# Mutating a minibinder against a gamma-glutamylcyclotransferase AIG2-like protein

The target is a bacterial gamma-glutamylcyclotransferase AIG2-like domain-containing protein.

Target sequence: MTKKYYAAYGSNLNIAAMRRRCPEAEIAGTAELKNYALVCKGLPPRVFLTLEPQAGGGIPLGIWAVTARDEAALDRYEDHPALYRKETVRVRLKTRDSGRAAHVDAFLYIMAEGMPEGTPDDAYRALCRAGFRDFGFDEHILDRPFKING

Starting binder: MKSRKEREAEWPKDLAELEARLKEFLSGKATPEEREEFKKFFDRYIDRKEKRIREETGISEPGDIFRA

Structure prediction before any mutation:
């Protein structure tokens, strides 16, 4: 089975949940997405993570190797192409098996332009934090996007 | 109670409706009333999606949100 790289930055970092939804998916490693920031958008009470360009920014990515069947399931879960579009980014993948790094193409989901910013509910935030812990990412990265700034 | 096959057949219709309504919402031409109606539709759409996923996967936890 030919696999593609999928880059997760939110709740799809949660390993247990991802294995149930995408049973053929395997963790390939981690990467950093440069010049982007995490932001929450939607219409309360339905607010979720997405990405915006931000010069100098950077966020951690969990990289999954997914099959065509897994990708079809992800498209359904993300309501693609209506709610989230797909984009391909080139990232430096740090592999879990050998610690080697290689540049690869990975697809990720970005919410449709024009949705207003907002704050997700407690349950969604907890899932994303658990996913960050699963991949060993600093949970404090989520403090800014999860907070309404005064 | 709907079967798995029936639920999967419903998703393309649900997605098409979301696409149409979201496109209109994002156009910036909606009245305040139309914007409030879309917000209610969006909430119901997500609620139905979450229930469908919970049934499909056996996950019973509240707020099982699978975005990005």
């Amino acid at each position: 089975m030919t696999k593609k790289y999928y880059a997760a930055y939110g709740s799809n970092l949660n390993i247990a949940a991802m294995r149930r939804r995408c049973p053929e998916a395997e963790i390939a490693g981690t990467a950093e997405l440069k010049n982007y920031a995490l932001v929450c958008k939607g219409l309360p009470p339905r607010v979720f993570l997405t990405l915006e360009p931000q010069a100098g920014g950077g966020i951690p990515l969990g990289i999954w190797a997914v099959t065509a069947r897994d990708e079809a399931a992800l498209d359904r879960y993300e309501d693609h192409p209506a709610l989230y579009r797909k984009e391909t980014v080139r990232v430096r993948l740090k592999t879990r098996d050998s610690g080697r790094a290689a540049h690869v193409d990975a697809f990720l989901y970005i919410m449709a332009e024009g949705m207003p910013e907002g704050t997700p509910d407690d349950a969604y935030r907890a899932l994303c934090r658990a996913g960050f812990r699963d991949f060993g990412f600093d949970e404090h990265i989520l403090d800014r996007p999860f907070k309404i700034n005064g | 109670m709907k079967s798995r096959k029936e639920r999967e057949a419903e998703w393309p219709k649900d997605l098409a409706e979301l696409e149409a309504r979201l496109k209109e919402f994002l156009s910036g031409k909606a009245t305040p009333e139309e914007r409030e109606e879309f917000k209610k539709f969006f909430d119901r759409y997500i609620d139905r999606k979450e229930k469908r996923i919970r049934e499909e996967t056996g996950i019973s936890e509240p707020g099982d949100i699978f975005r990005a």

All structures and binding effects described here are computed predictions, not laboratory measurements.

## The helices and the C-terminal loop

The first mutant changes L to Y at position 22, F to L at 42, T to M at 57 and F to Q at 66. It ranks far worse than the start, which remains the incumbent. Originally, binder L22 and F42, on separate helices, both lean on target L83, while binder F66 in the C-terminal loop meets target R21. The mutant cannot be placed reliably, so disrupted hydrophobic packing is only a guess.

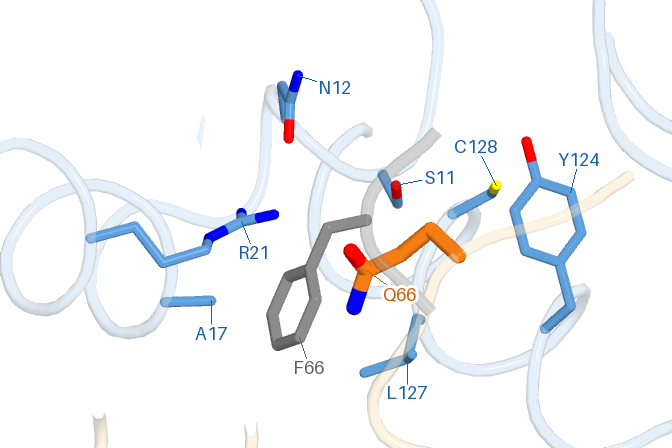
F to Q at position 66, overlaid on the earlier pose near target R21, Y124 and L127, with the old side chain gray, the new one orange and target residues blue. Only one of the repeated predictions is pictured each time, with dashes for its possible hydrogen bonds; only those that persist from model to model count as bonds in the text.

Changing W to L at position 11 and L to F at 26 is predicted to be very damaging. In the first helix, binder W11 covers target D75 and R76, and binder L26 meets target G114 and M115. No dependable complex emerges; either the lost ring or the added bulk could be responsible.

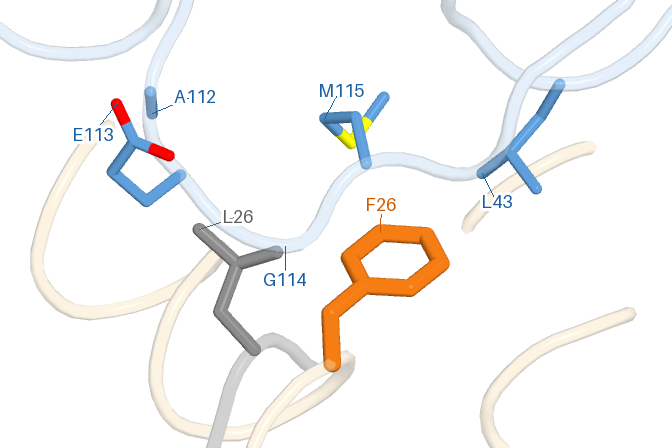
L to F at position 26, overlaid on the earlier pose beside target E113, G114 and M115.

With D to L at position 64 and R to P at 67, the modelled interaction gets stronger, and this mutant becomes the incumbent. Binder L64 gains a backbone hydrogen bond to target R21. Proline gives up arginine's salt bridge to target D79 but keeps the backbone bond to target S11 and the packing against target F48 and Y84. A compact residue may suit these aromatic neighbours, though neither mutation is tested alone.

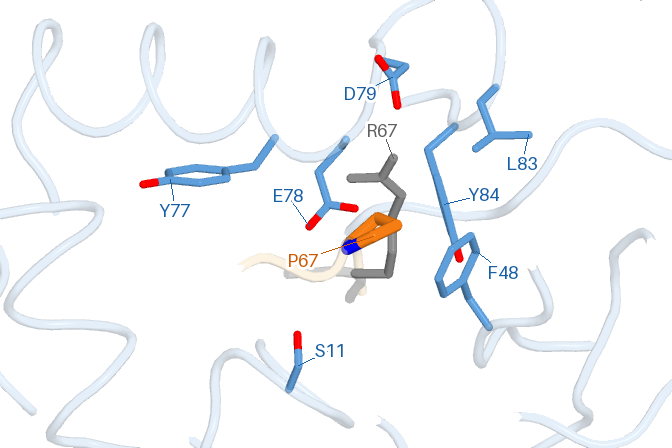
R to P at position 67 among target S11, F48, D79 and Y84.

## The helical face over target L43 and D79

Next come F to Y at position 25, K to L at 39, Y to S at 45 and I to E at 59. By the model, this mutant is much less likely to bind. In the incumbent, binder F25 lies against target L43, M115 and P116, and binder Y45 hydrogen-bonds to target D79. Serine is probably too short to keep that bond, but the new placement is too uncertain to tell.

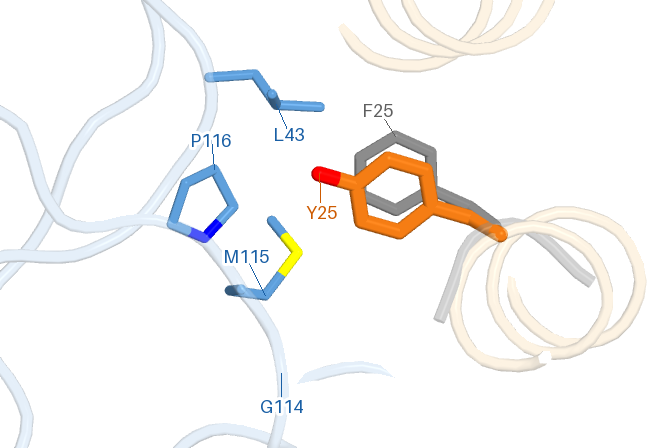
F to Y at position 25, superimposed on the earlier pose near target L43, M115 and P116.

Mutating L to F at position 15, K to Q at 49, T to G at 57 and I to L at 65 is expected to hurt badly. Binder L15 normally rests against target D79, H80 and A82, and binder K49 pairs with that same aspartate. Neutral glutamine cannot form a salt bridge, a plausible cost, although there is no trustworthy complex to inspect.

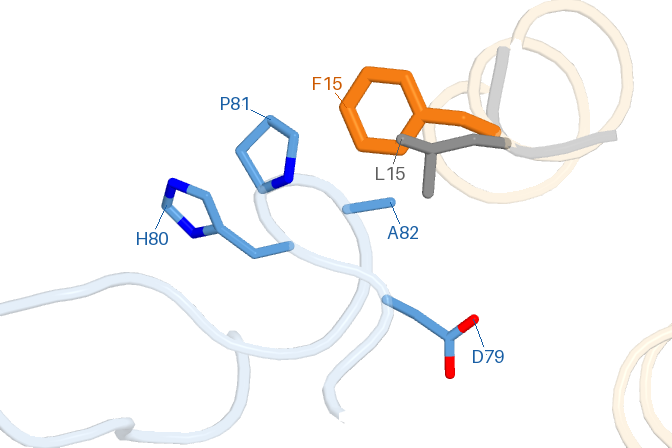
L to F at position 15, overlaid on the earlier pose by target D79, H80 and A82.

A mutant with L to K at position 18, F to L at 25, F to W at 42 and K to I at 49 ranks far worse. It puts a charge where binder L18 meets target A82, enlarges the ring between target L43 and L83, and again removes the lysine paired with target D79. Its binding geometry is unresolved, leaving all these explanations open.

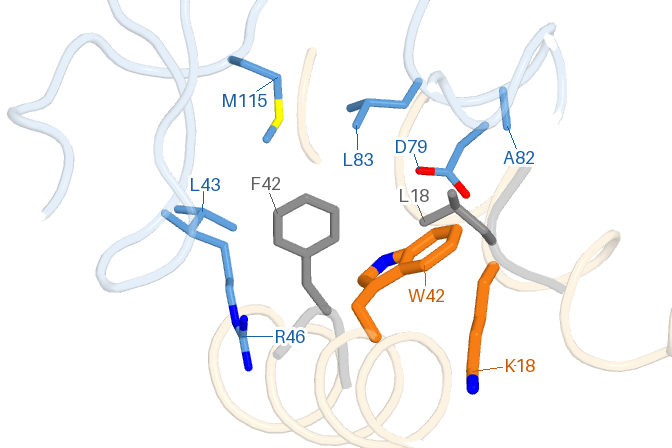
F to W at position 42 and L to K at 18, overlaid on the earlier pose near target L43, A82 and L83.

The combination of L to V at position 15, F to I at 25, E to D at 56 and A to I at 68 weakens the modelled interaction. At the binder's terminus, I68 reaches further, adding target L49 and Y109. However, binder V15 only grazes its neighbours, I25 loses steady contact, and D56 drops the salt bridge to target R76. Shortening the helical side chains seems to cost more than the terminus gains.

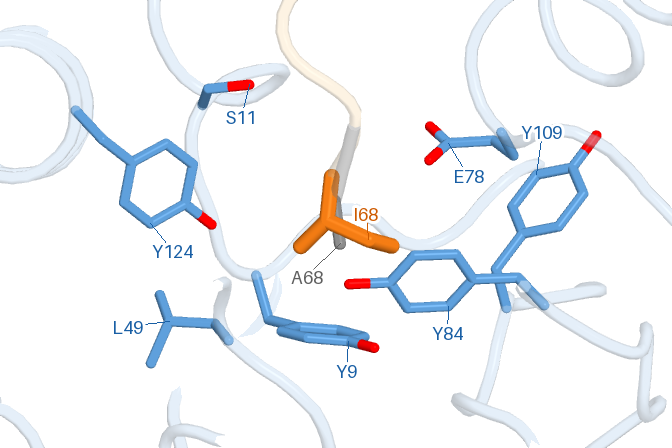
A to I at position 68 among target Y9, L49, Y84 and Y109.

## The loop beside target F48 and Y124

Changing K to I at position 39, E to Y at 50, G to V at 63 and P to S at 67 is predicted to be highly damaging. Binder S67 preserves the backbone bond to target S11, and binder V63 adds contact with target A17. Meanwhile, binder L15, F25 and F42 lose target A82, M115 and L83, respectively. The trouble may therefore lie in how the helices sit.

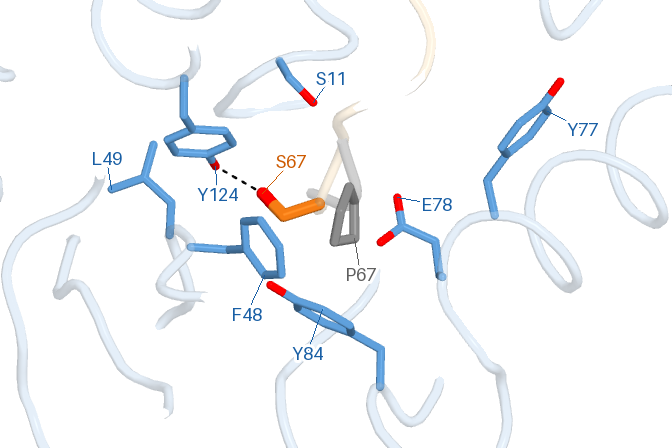
P to S at position 67 near target S11, F48, Y84 and Y124.

Together, K to M at position 39, F to Y at 42, I to W at 59 and P to N at 67 are predicted to be tolerated, without displacing the incumbent. Binder N67 hydrogen-bonds to target D79 and the backbone of target Y77. Binder Y42 retains target L43 and R46 but loses L83 and M115, so polar gains may offset lost packing.

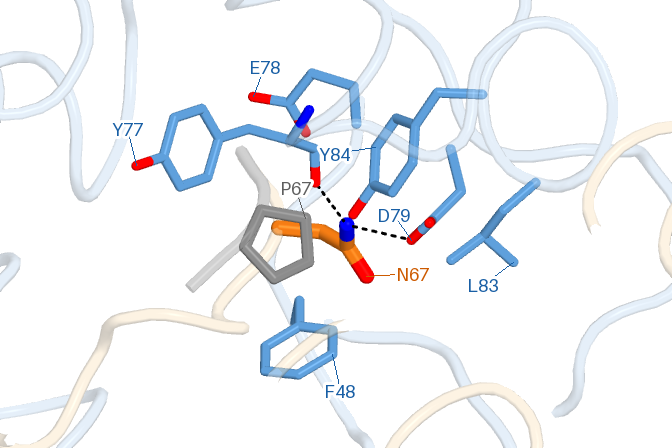
P to N at position 67 beside target F48, Y77, D79 and Y84.

The ranking holds about level with E to A at position 19, P to E at 32, I to V at 53 and F to W at 66. Like the phenylalanine, binder W66 lies against target F48, A123 and Y124, though it misses L127. Binder V53 still reaches target Y77, A19 mostly withdraws from target A82, and position 32 makes no lasting contact. Similar chemistry at 53 and 66 apparently preserves the fit.

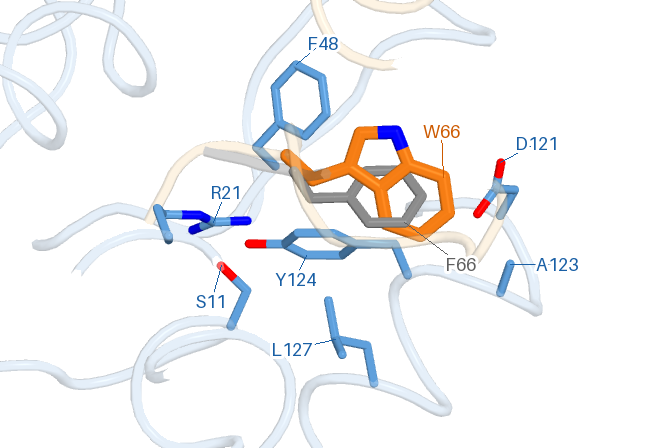
F to W at position 66 among target F48, A123, Y124 and L127.

Swapping I to K at position 53 and F to I at 66 makes the modelled interaction much weaker. Lysine brings a charge to a nonpolar contact with target Y77, while isoleucine removes the ring beside target F48 and Y124. The model finds no convincing arrangement. Since valine and tryptophan are accepted here, the change in side-chain character at either site is a reasonable suspect.

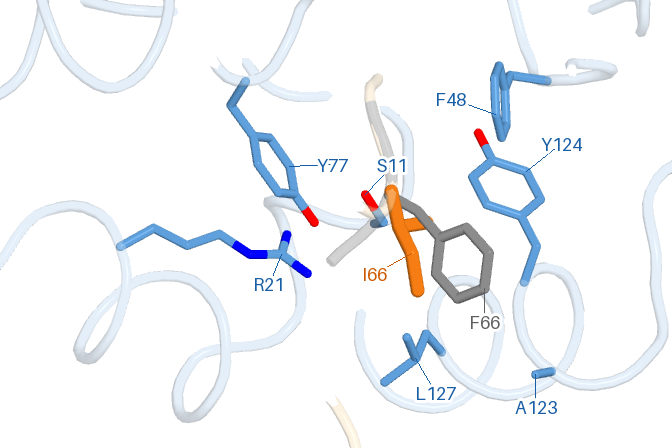
F to I at position 66 near target F48, Y124 and L127.

## Around target R76, R46, R20 and R21

For W to Y at position 11 with I to M at 46, predicted binding is essentially unchanged. Binder Y11 keeps a ring against target R76, and binder M46 adds target F48 to its contact with target R46. Binder L15 and F42 lose some packing, perhaps cancelling that gain.

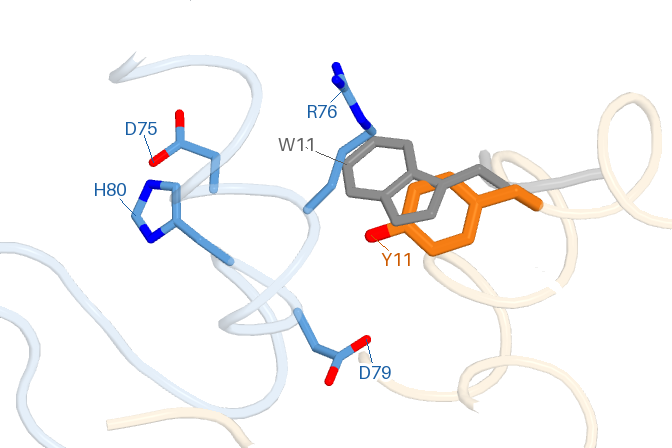
W to Y at position 11 beside target D75, R76 and D79.

Another mutant carries E to A at position 19, I to M at 46, D to E at 47 and F to W at 66. It ranks about even with the incumbent. Binder E47 loses the salt bridge that aspartate makes to target R46, suggesting that this pair is dispensable. Binder W66 again fits against target F48 and Y124.

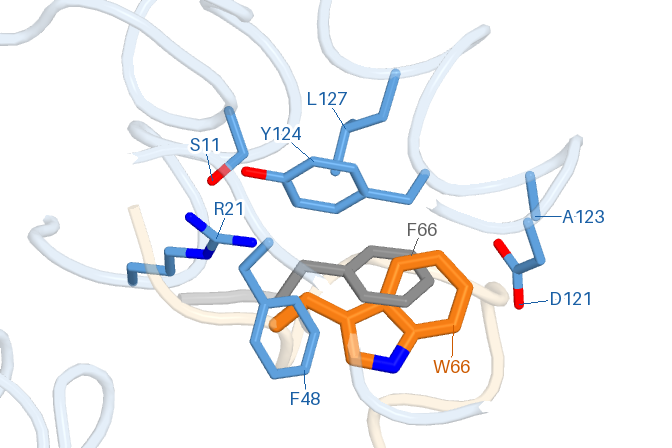
F to W at position 66 with target F48, A123 and Y124.

Pairing G to T at position 63 with F to W at 66 is expected neither to help nor to hurt. Binder T63 gains contact with target L127 and a backbone bond to target R21, while binder I59 and I65 let go of target R20 and Y77. The loop appears to trade contacts evenly.

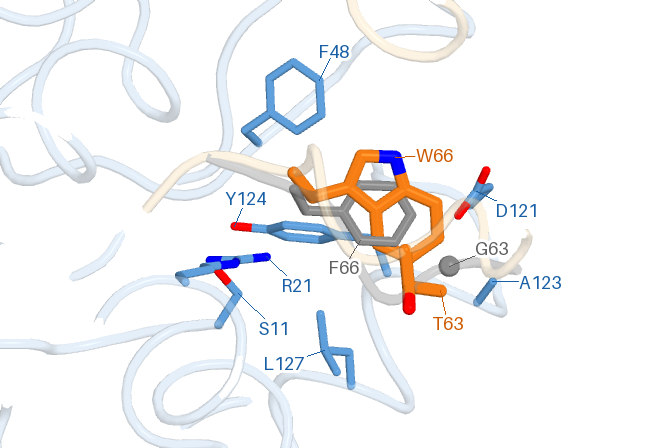
G to T at position 63 and F to W at 66 near target R21, Y124 and L127.

Changing W to Y at position 11 and I to D at 59 is predicted to be tolerated. Binder Y11 still meets target R76. Binder D59 forms a salt bridge with target R20 as binder E61 loses its own, so one acid seems simply to replace another. The incumbent stays.

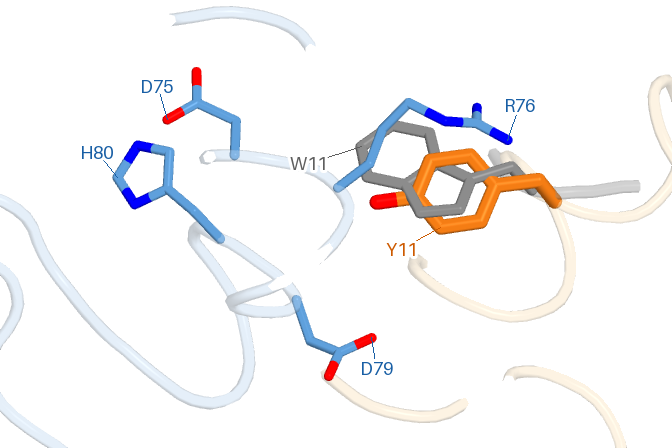
W to Y at position 11 near target R76, D79 and H80.

With F to E at position 25, F to L at 38, E to D at 61 and L to V at 64, binding is far less likely, by the model. Both binder phenylalanines normally cover target L43, a poor partner for a carboxylate. Binder E61 and the L64 backbone hold target R20 and R21. Without a credible new complex, the damage cannot be assigned to either region.

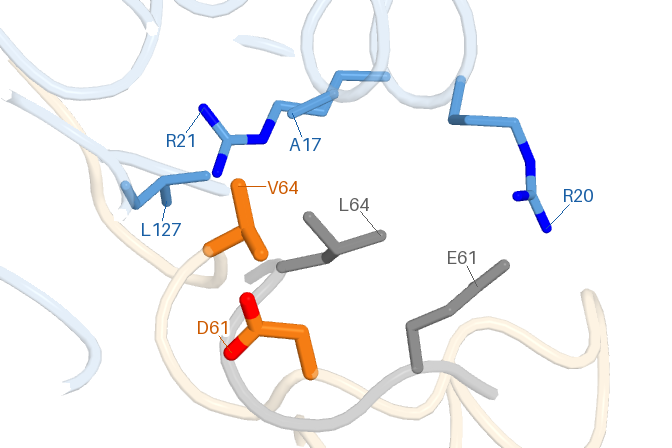
L to V at position 64 and E to D at 61, overlaid on the earlier pose by target R20 and R21.

The mutant combining E to T at position 50 and L to M at 64 ranks far worse. Binder E50 only brushes target R46, and threonine has no stable partner. Binder M64 meets target Y77 instead of bonding through its backbone to target R21, and binder E56 loses its salt bridge to target R76. The loop may have shifted, but these contacts do not fully explain so large a drop.

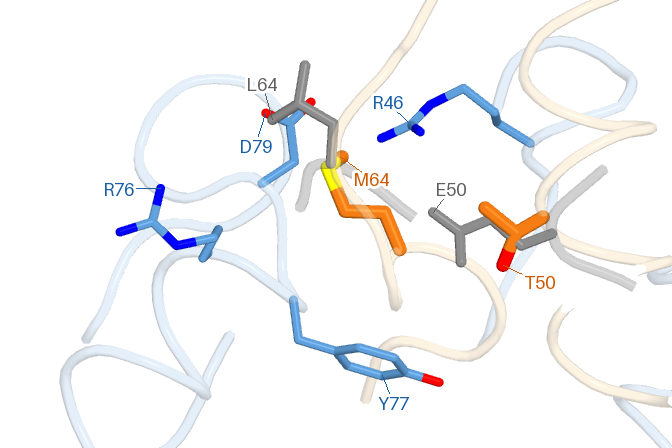
L to M at position 64 and E to T at 50 near target R46, R76 and Y77, with the old binder overlaid on the new pose.

## Across both helices and the loop

Combining W to Y at position 11, I to M at 46, D to A at 47 and P to A at 67 is predicted to be advantageous, and all four mutations pass into the new incumbent. Binder A67 makes backbone hydrogen bonds to target S11, Y77 and Y124, possibly helped by the amide hydrogen that proline lacks. Binder M46 reaches target F48, while binder A47 gives up the salt bridge to target R46. The mutations at 11 and 46 are neutral as a pair, which points to 47, 67 or the combination.

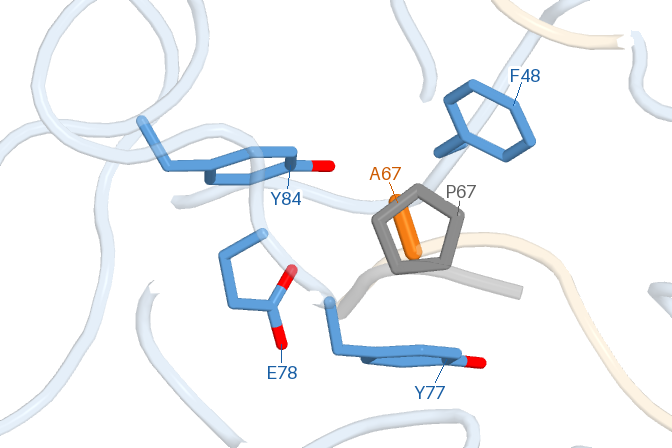
P to A at position 67 among target F48, Y77, E78 and Y84.

On that background, L to Y at position 22, L to S at 26, F to R at 38 and E to F at 61 are expected to hurt greatly. The first three put more polar groups where the binder meets target L83, M115 and L43, and the fourth removes the acid paired with target R20. Any could matter, as the model cannot settle on a placement.

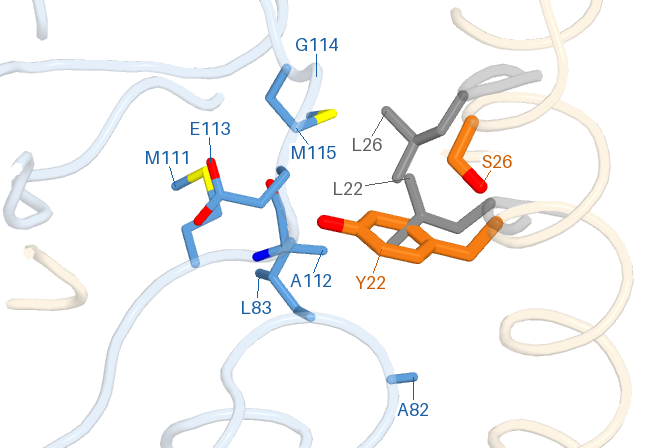
L to Y at position 22 and L to S at 26, overlaid on the earlier pose near target L83, G114 and M115.

## The interface as a whole

The best design ranks better than the start and has a confidently predicted interface. It carries W to Y at position 11, I to M at 46, D to A at 47, D to L at 64 and R to A at 67.

Final binder: MKSRKEREAEYPKDLAELEARLKEFLSGKATPEEREEFKKFFDRYMARKEKRIREETGISEPGLIFAA

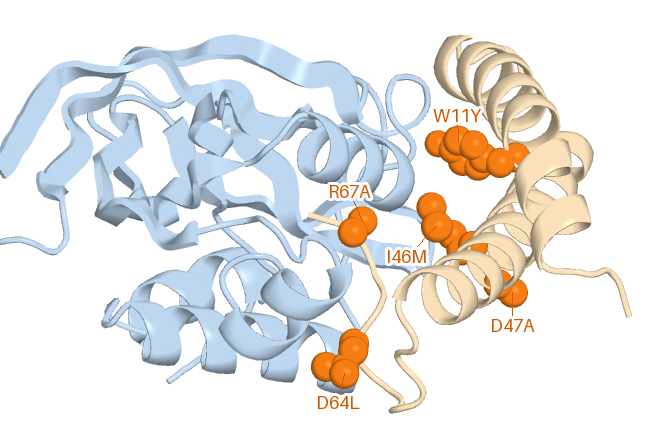
The final complex, with the target pale blue, the binder pale orange and side chains that differ from the start as orange spheres.

The predictions favor a hydrophobic helical face, with binder L22, F25, L26, F38 and F42 covering target L43, L83 and M115. Beside it, they favor binder L15, Y45 and K49 around target D79, an aromatic at 11 and glutamate at 56 for target R76, and nonpolar side chains at 46 and 53.

In the binder's loop, the favored pattern is an acid near target R20, leucine at 64 with its backbone bonded to target R21, and phenylalanine or tryptophan at 66 against target F48 and Y124. Alanines at 67 and 68 supply backbone hydrogen bonds and close packing, although a small residue at 67 does not guarantee a good ranking.

Because the mutations come in groups, the warnings are inferences: the predictions favor avoiding charged or shortened side chains on the hydrophobic face, loss of the lysine at 49 or the ring at 66, and replacement of binder E50, which is changed only in mutants that rank far worse.